# Shaping a nanobody against ribosomal protein L9

Our target is L9, a protein of the 50S ribosomal subunit of Lactococcus, or possibly just one domain of it.

Target sequence: MAKVATAAALSEVKGQAKAKEKEEAELLAEAKALKEVLEKEDTVVEIKMKVGQTGHTFGAVDKADIAKALKSKFNLKLDKRKIQLINKIQALGTKDVPVKLHRDVTAVVKVKISEA

Starting nanobody: QVQLQESGGGLVQPGGSLRLSCAASGSILLIFDTGWYRQAPGKQREQVATIEILGGPNYADSVKGRFTISRDNAKNTVYLQMNSLKPEDTAVYYCNAIYLTRSGGSEESWGQGTQVTVSS

Backbone model:
Amino acid sequence: MAKVATAAALSEVKGQAKAKEKEEAELLAEAKALKEVLEKEDTVVEIKMKVGQTGHTFGAVDKADIAKALKSKFNLKLDKRKIQLINKIQALGTKDVPVKLHRDVTAVVKVKISEA
Amino acid sequence: QVQLQESGGGLVQPGGSLRLSCAASGSILLIFDTGWYRQAPGKQREQVATIEILGGPNYADSVKGRFTISRDNAKNTVYLQMNSLKPEDTAVYYCNAIYLTRSGGSEESWGQGTQVTVSS
């Protein structure tokens, strides 16, 4: 049984919807600005690892390591689940890693694994 | 070279309101974390309210429901609306920002502080 909406109740729902739209637009704009920063040619997120003979690393780099590196370099506190890494990185070098910043915004971050 | 300038402090009676502003100027590409801290005489500086990029506000328990932080990214300005002020809110309020410069690293800046005094 639906309650008949009053003029005051309808006005309140419209006000809440407009406030939500503004917040979502601000977050989208921030996500786009951050994408531009992360994708600049000279922007590289570096993770240093100990290596054995011929460049093989001890262990592997996972989403948590990348999230930690993003926080360290940019103070960017991302849920590691937004980092779209299929397989852990087990070699030195640079890999392009997609990071979801917003529903409609994904940045490709260059992650460089180098010798400590 | 980033400078943070606070304004809006002053003397107010208990129950009153003040709005603090912090404008950031200089070569800022992006602000990652910004907000307000306060320090009363003889006490340690404490977080009051902050905003992270892509996130919502974080408040100290002592100010929840009374203080509201907001931002205007186009102006690189953060605001603190302080309502229902109490004598224990008396402190120097500092704004803080962690930001990216054109040199590619993140840096931290503090404002000089603005005095808020709540007294009858």

The site combines a helical face, carrying the target's E26, E30, L34 and V37, with a helix end and loop running from F74 to K77. We number each chain sequentially, without an antibody numbering scheme. Every structure and outcome here is a model's prediction, plausible but untested by experiment. We compare each variant with the parent sequence, meaning the best design so far.

## 1. I53T and L100N

The predicted change in binding for I53T with L100N is a large decrease. In the parent sequence, I53 of CDR2 rests against the target's E30 and L34, and L100 of CDR3 against its V37. Both replacements are more polar, which may undermine that packing, but the variant has no reliable placement to inspect.

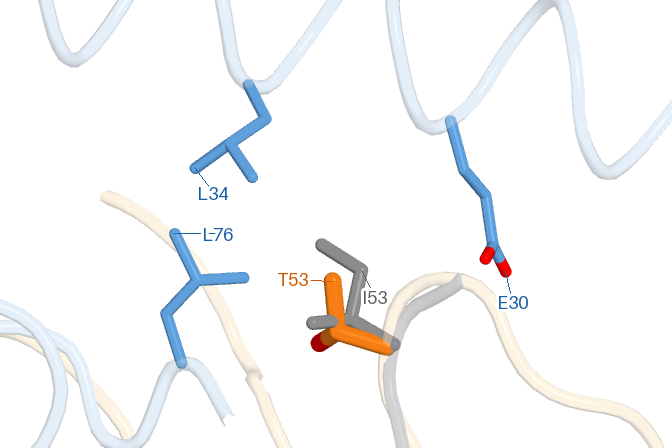
I53T near the target's E30, L34 and L76, with the old side chain gray, the new one orange and target residues blue. These views use one predicted model apiece and draw its polar contacts as dashes; the text counts only contacts that most of the models share.

## 2. F32M and G104V

Once F32M and G104V are made, we expect the binder to grip far more tightly. In CDR1, F32 lies on the target's F74, whereas flexible methionine reaches its hydrophobic L34 and L76. V104 only grazes the target's K73. Elsewhere, the binder's L30 gains target A33, and its S106 meets F74 and hydrogen-bonds with K73, backbone to backbone. We cannot divide the credit, and both substitutions carry forward.

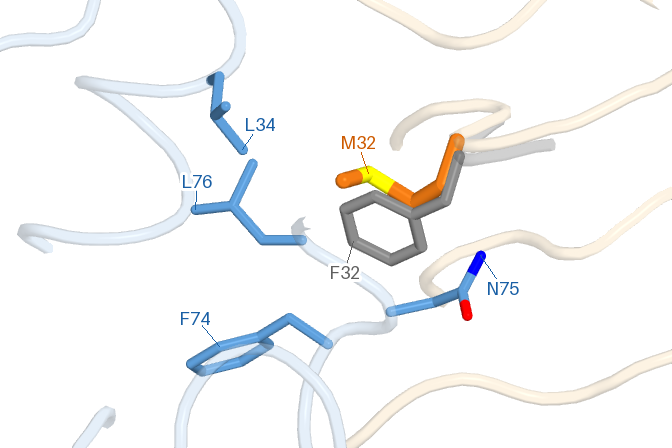
F32M beside the target's L34, F74, N75 and L76.

## 3. D33S and L100R

With D33S and L100R, the modelled association seems to deteriorate sharply. The binder's D33 forms a salt bridge with target K77 and a hydrogen bond with N75; short, neutral serine loses both. R100 keeps target F74 and adds V37, but its charge may sit poorly on that hydrophobic patch.

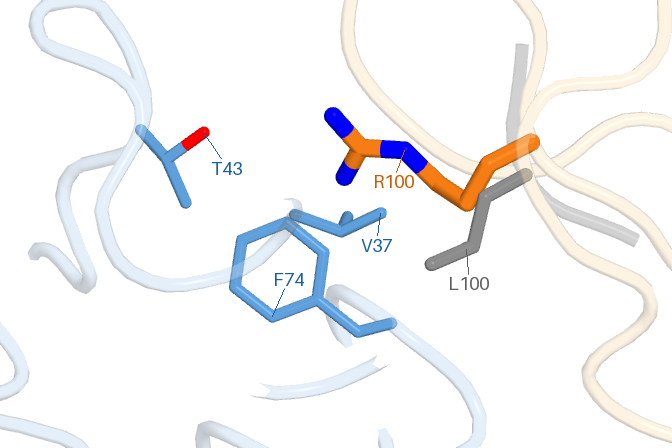
L100R with the target's V37, T43 and F74.

## 4. E52N and V104L

Under E52N and V104L, interaction is predicted to be strongly disfavoured. Asparagine cannot reproduce the salt bridge from binder E52 to target K77, and leucine adds bulk where valine just brushes target K73. Either could matter, since the model settles on no clear arrangement.

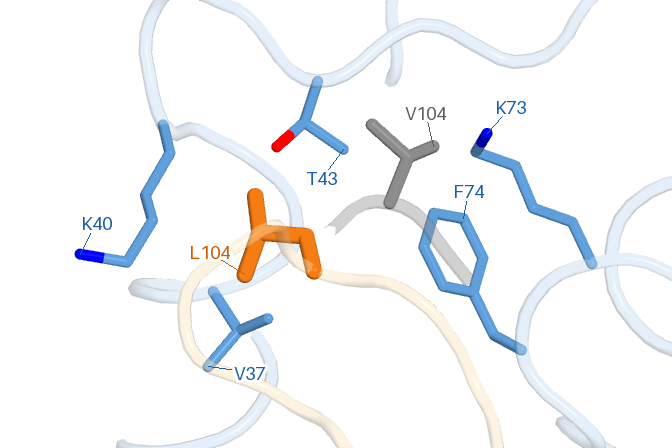
V104L, overlaid on the parent's pose, near the target's K40, K73 and F74.

## 5. D33W and I98F

With D33W and I98F, predicted binding weakens greatly. Phenylalanine rests on the target's N75 just as isoleucine does. Tryptophan, however, gives up aspartate's bonds to target N75 and K77 and finds no lasting partner. Again, we suspect the missing acid.

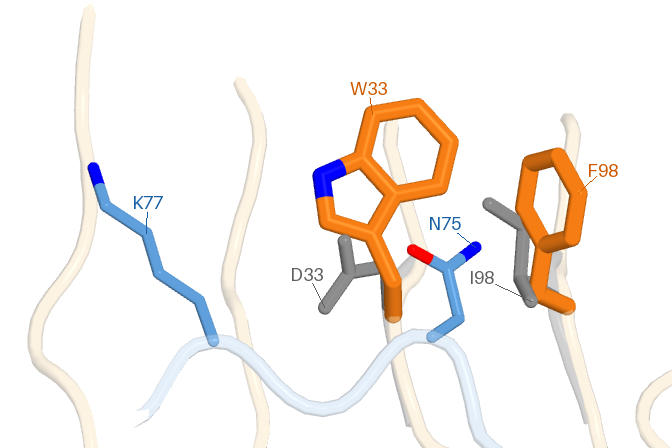
D33W and I98F beside the target's N75 and K77.

## 6. I53N and L54E

The variant with I53N and L54E is predicted to lower affinity substantially. In the parent sequence, both positions touch target E30, and L54 also nestles against A31 and L101. The new contacts are uncertain, but stripping hydrophobic surface and setting an acid beside E30 plausibly hurts.

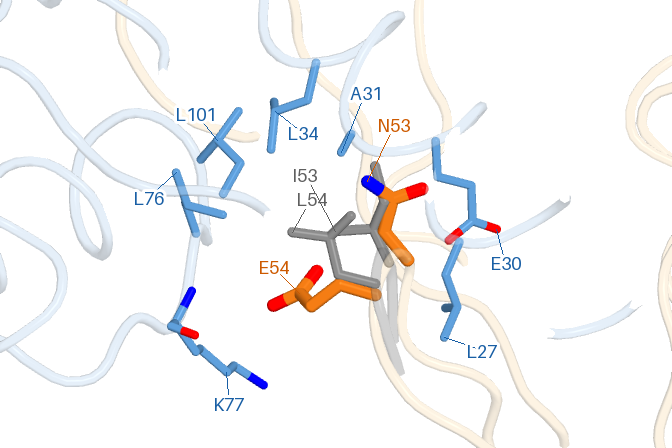
L54E and I53N, overlaid on the parent's pose, near the target's E30, A31, L34 and L101.

## 7. L100I and S106G

For L100I with S106G, the computed change in binding is a decrease. I100 retains target F74 and adds V37. G106 keeps the backbone pairing with target K73 but loses serine's other hydrogen bond there and its contact with F74. Those losses, or a floppier CDR3, may outweigh the gain.

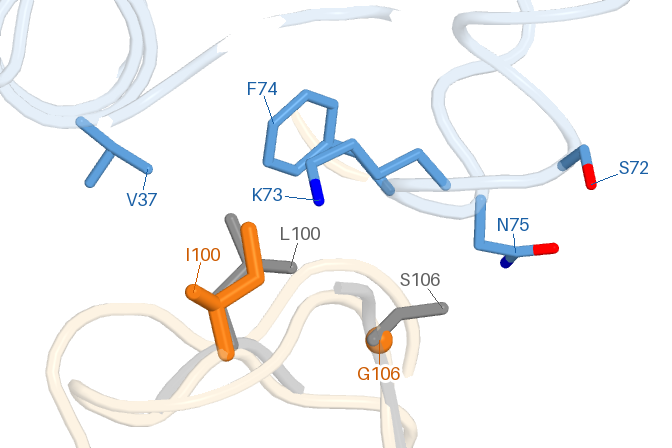
S106G and L100I with the target's V37, K73 and F74.

## 8. I53L and I98L

Once I53L and I98L are made, the predicted grip is far looser. The original isoleucines touch target E30 and N75, respectively. Leucine has the same size but branches differently, so shape may matter, although we have no dependable new contacts to explain the result.

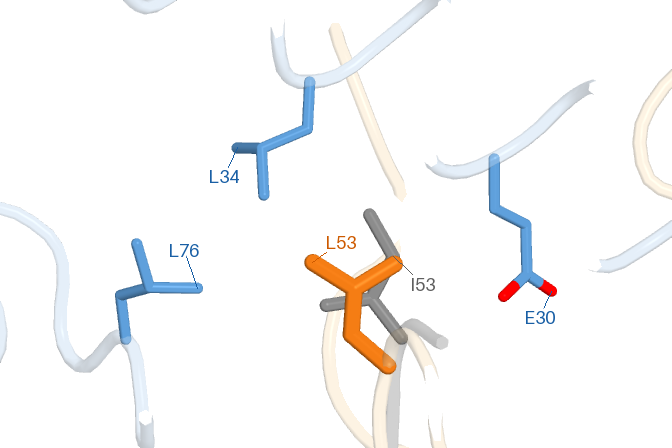
I53L near the target's E30, L34 and L76.

## 9. D33E and S106L

With D33E and S106L, the modelled association seems to improve. Glutamate preserves the bonds to target N75 and K77 with a longer reach. L106 gives up the hydrogen bonds to target K73 and lies against F74 and N75. Meanwhile, the binder's L29 gains target V37, its M32 trades L34 for F74, and its framework R71 adds a salt bridge to E23. The benefit may come from this wider resettling, and both substitutions join the parent sequence.

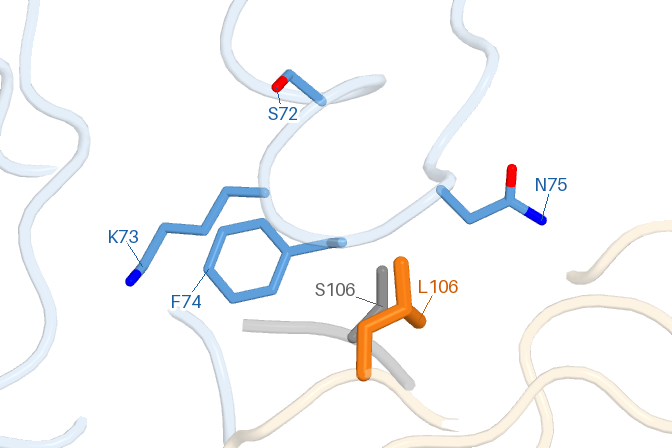
S106L beside the target's S72, K73, F74 and N75.

## 10. L29V and L54F

Under L29V and L54F, the computed interaction is heavily disfavoured. The shorter V29 scarcely reaches target V37. F54 gains target L76 but loses L101 and the backbone hydrogen bond to E30, while binder R71 loses E23. Perhaps the ring shifts the binder; new contacts elsewhere evidently do not compensate.

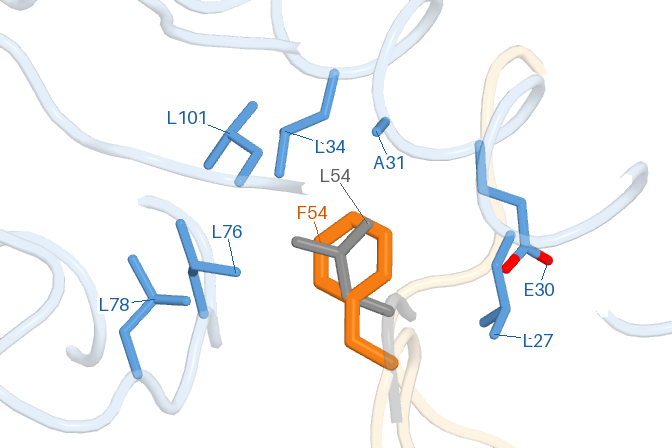
L54F among the target's E30, A31, L34, L76 and L101.

## 11. I53N and L54I

With I53N and L54I, predicted binding weakens markedly. N53 hydrogen-bonds to target E30, and I54 keeps hydrophobic neighbours but loses the backbone bond to that glutamate. In the framework, R71 loses its salt bridges to target E23 and E30, and N73 its hydrogen bond to E26. A new local bond apparently cannot repay the disturbed network.

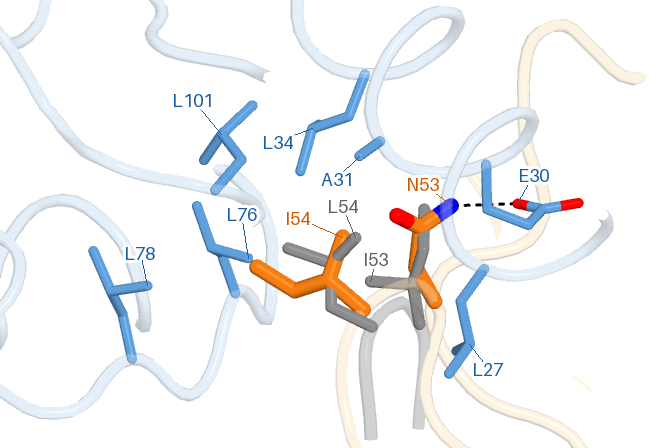
L54I and I53N with the target's E30, A31, L34, L76 and L101.

## 12. L30Y and L54V

The variant with L30Y and L54V comes out as strongly affinity-lowering in the model. The binder's L30 fits against target A33 and L34, where tyrosine may be too bulky, while valine may fall short of L54's partners. Without a trustworthy placement, both ideas remain guesses.

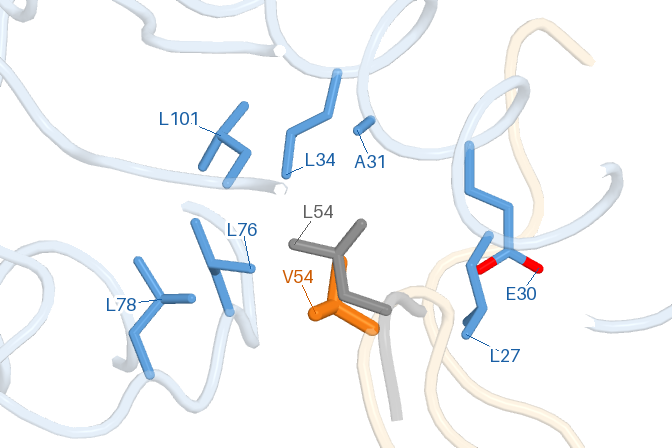
L54V, overlaid on the parent's pose, near the target's E30, A31, L34 and L101.

## 13. E52L and L100I

For E52L with L100I, the prediction is a steep decrease in binding. L52 still touches target K77 but cannot pair with its charge. I100 again adds target V37, while framework bonds to E23 and E26 disappear. The lost salt bridge to K77 is a likely contributor, though not isolated here.

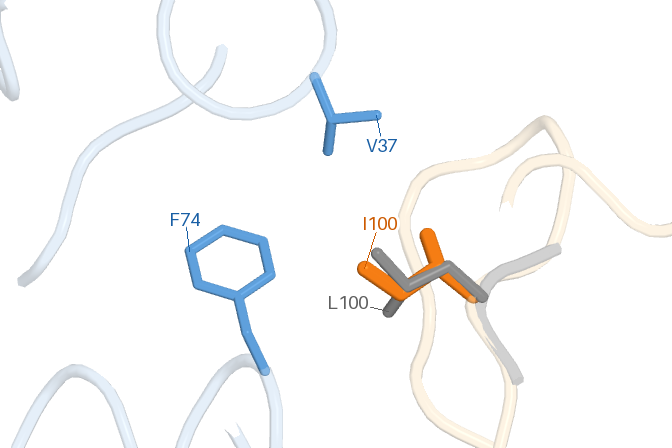
L100I beside the target's V37 and F74.

## 14. M32L and V104G

Once M32L and V104G are made, we expect a much looser grip. L32 keeps target F74 but misses L76. In the current parent sequence, V104 leans on target K40 and F74, and glycine loses both. Each substitution seems to leave part of the target less well covered.

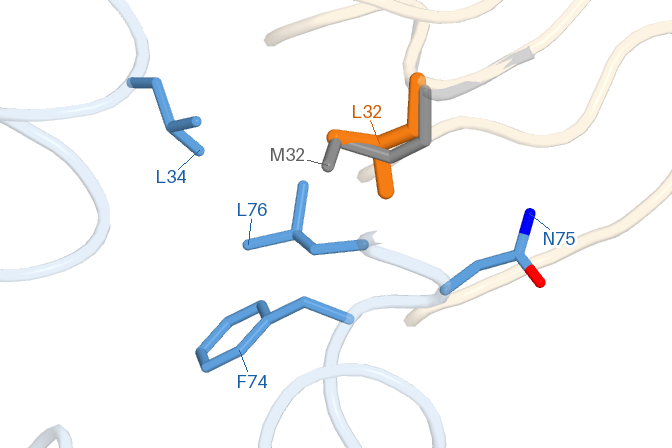
M32L with the target's L34, F74, N75 and L76.

## 15. E52R and I98E

With E52R and I98E, the computed association seems to deteriorate severely. Arginine puts a positive charge where an acid pairs with target K77, and glutamate replaces a nonpolar contact with N75. Repulsion is a reasonable suspicion, but no convincing complex emerges.

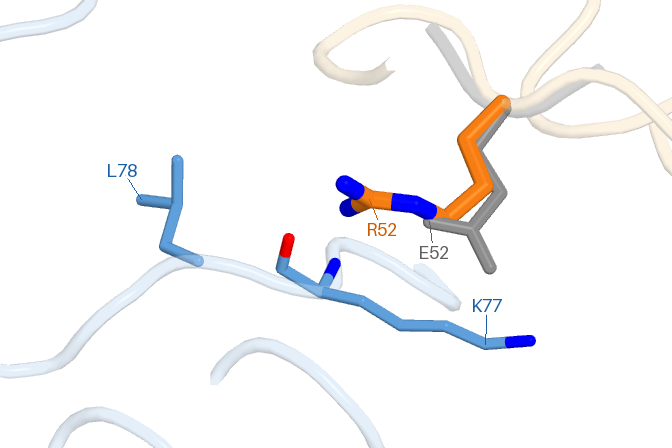
E52R, overlaid on the parent's pose, near the target's K77 and L78.

## 16. L30W and L54F

Under L30W and L54F, interaction is expected to be greatly disfavoured. Both original leucines sit against the target helix around L34. Large rings may crowd that surface, though the model cannot place this variant with confidence.

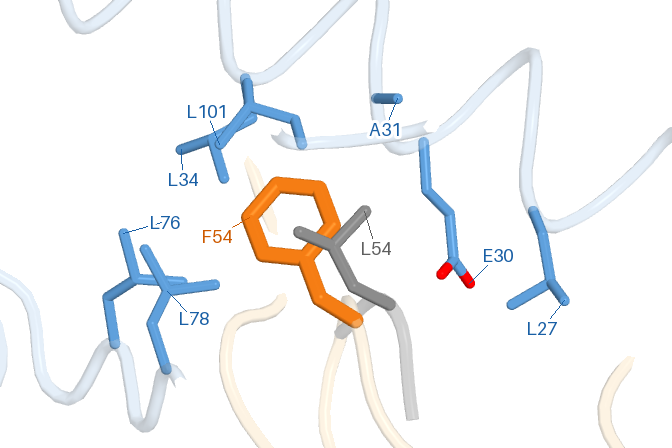
L54F, overlaid on the parent's pose, among the target's E30, A31, L34 and L101.

## 17. L54Y and I98E

With L54Y and I98E, predicted binding weakens drastically. Tyrosine brings bulk and a hydroxyl toward target A31, L34 and L101, while glutamate brings charge beside N75. Both may be costly to bury, but the bound arrangement remains unresolved.

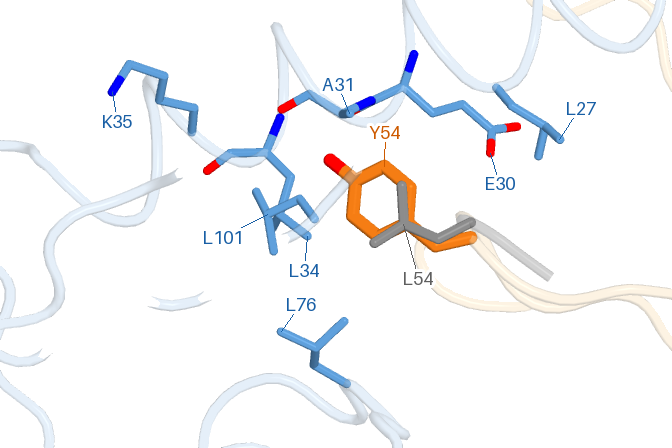
L54Y, overlaid on the parent's pose, near the target's A31, L34, K35 and L101.

## What this target wants

Our best design carries F32M, D33E, G104V and S106L. It is predicted to bind far better than the start, with a confidently modelled interface.

Final sequence: QVQLQESGGGLVQPGGSLRLSCAASGSILLIMETGWYRQAPGKQREQVATIEILGGPNYADSVKGRFTISRDNAKNTVYLQMNSLKPEDTAVYYCNAIYLTRSVGLEESWGQGTQVTVSS

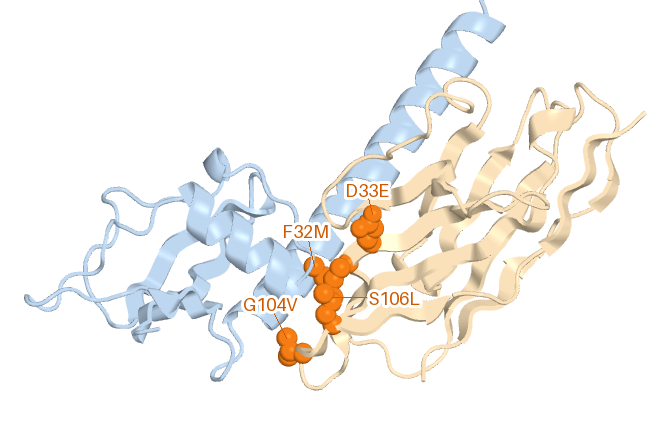
The final complex, with the target pale blue, the binder pale orange and side chains that differ from the start as orange spheres.

The predictions favour aliphatic side chains along the target helix: the binder's L29, L30, I53 and L54. Around target F74, N75 and L76, they favour flexible M32 together with hydrophobic I98, L100, V104 and L106 from CDR3. They also favour complementary polar groups, with binder E33 and E52 meeting target K77, and framework R71 and N73 engaging the acidic E23, E26 and E30.

They discourage removing either binder acid, putting rings at binder positions 30, 33 or 54, and shortening the hydrophobic contacts or making them polar. Even exchanges between leucine and isoleucine appear only in variants with weaker predicted binding. Because every substitution comes with a partner, we should treat each of these preferences as an inference.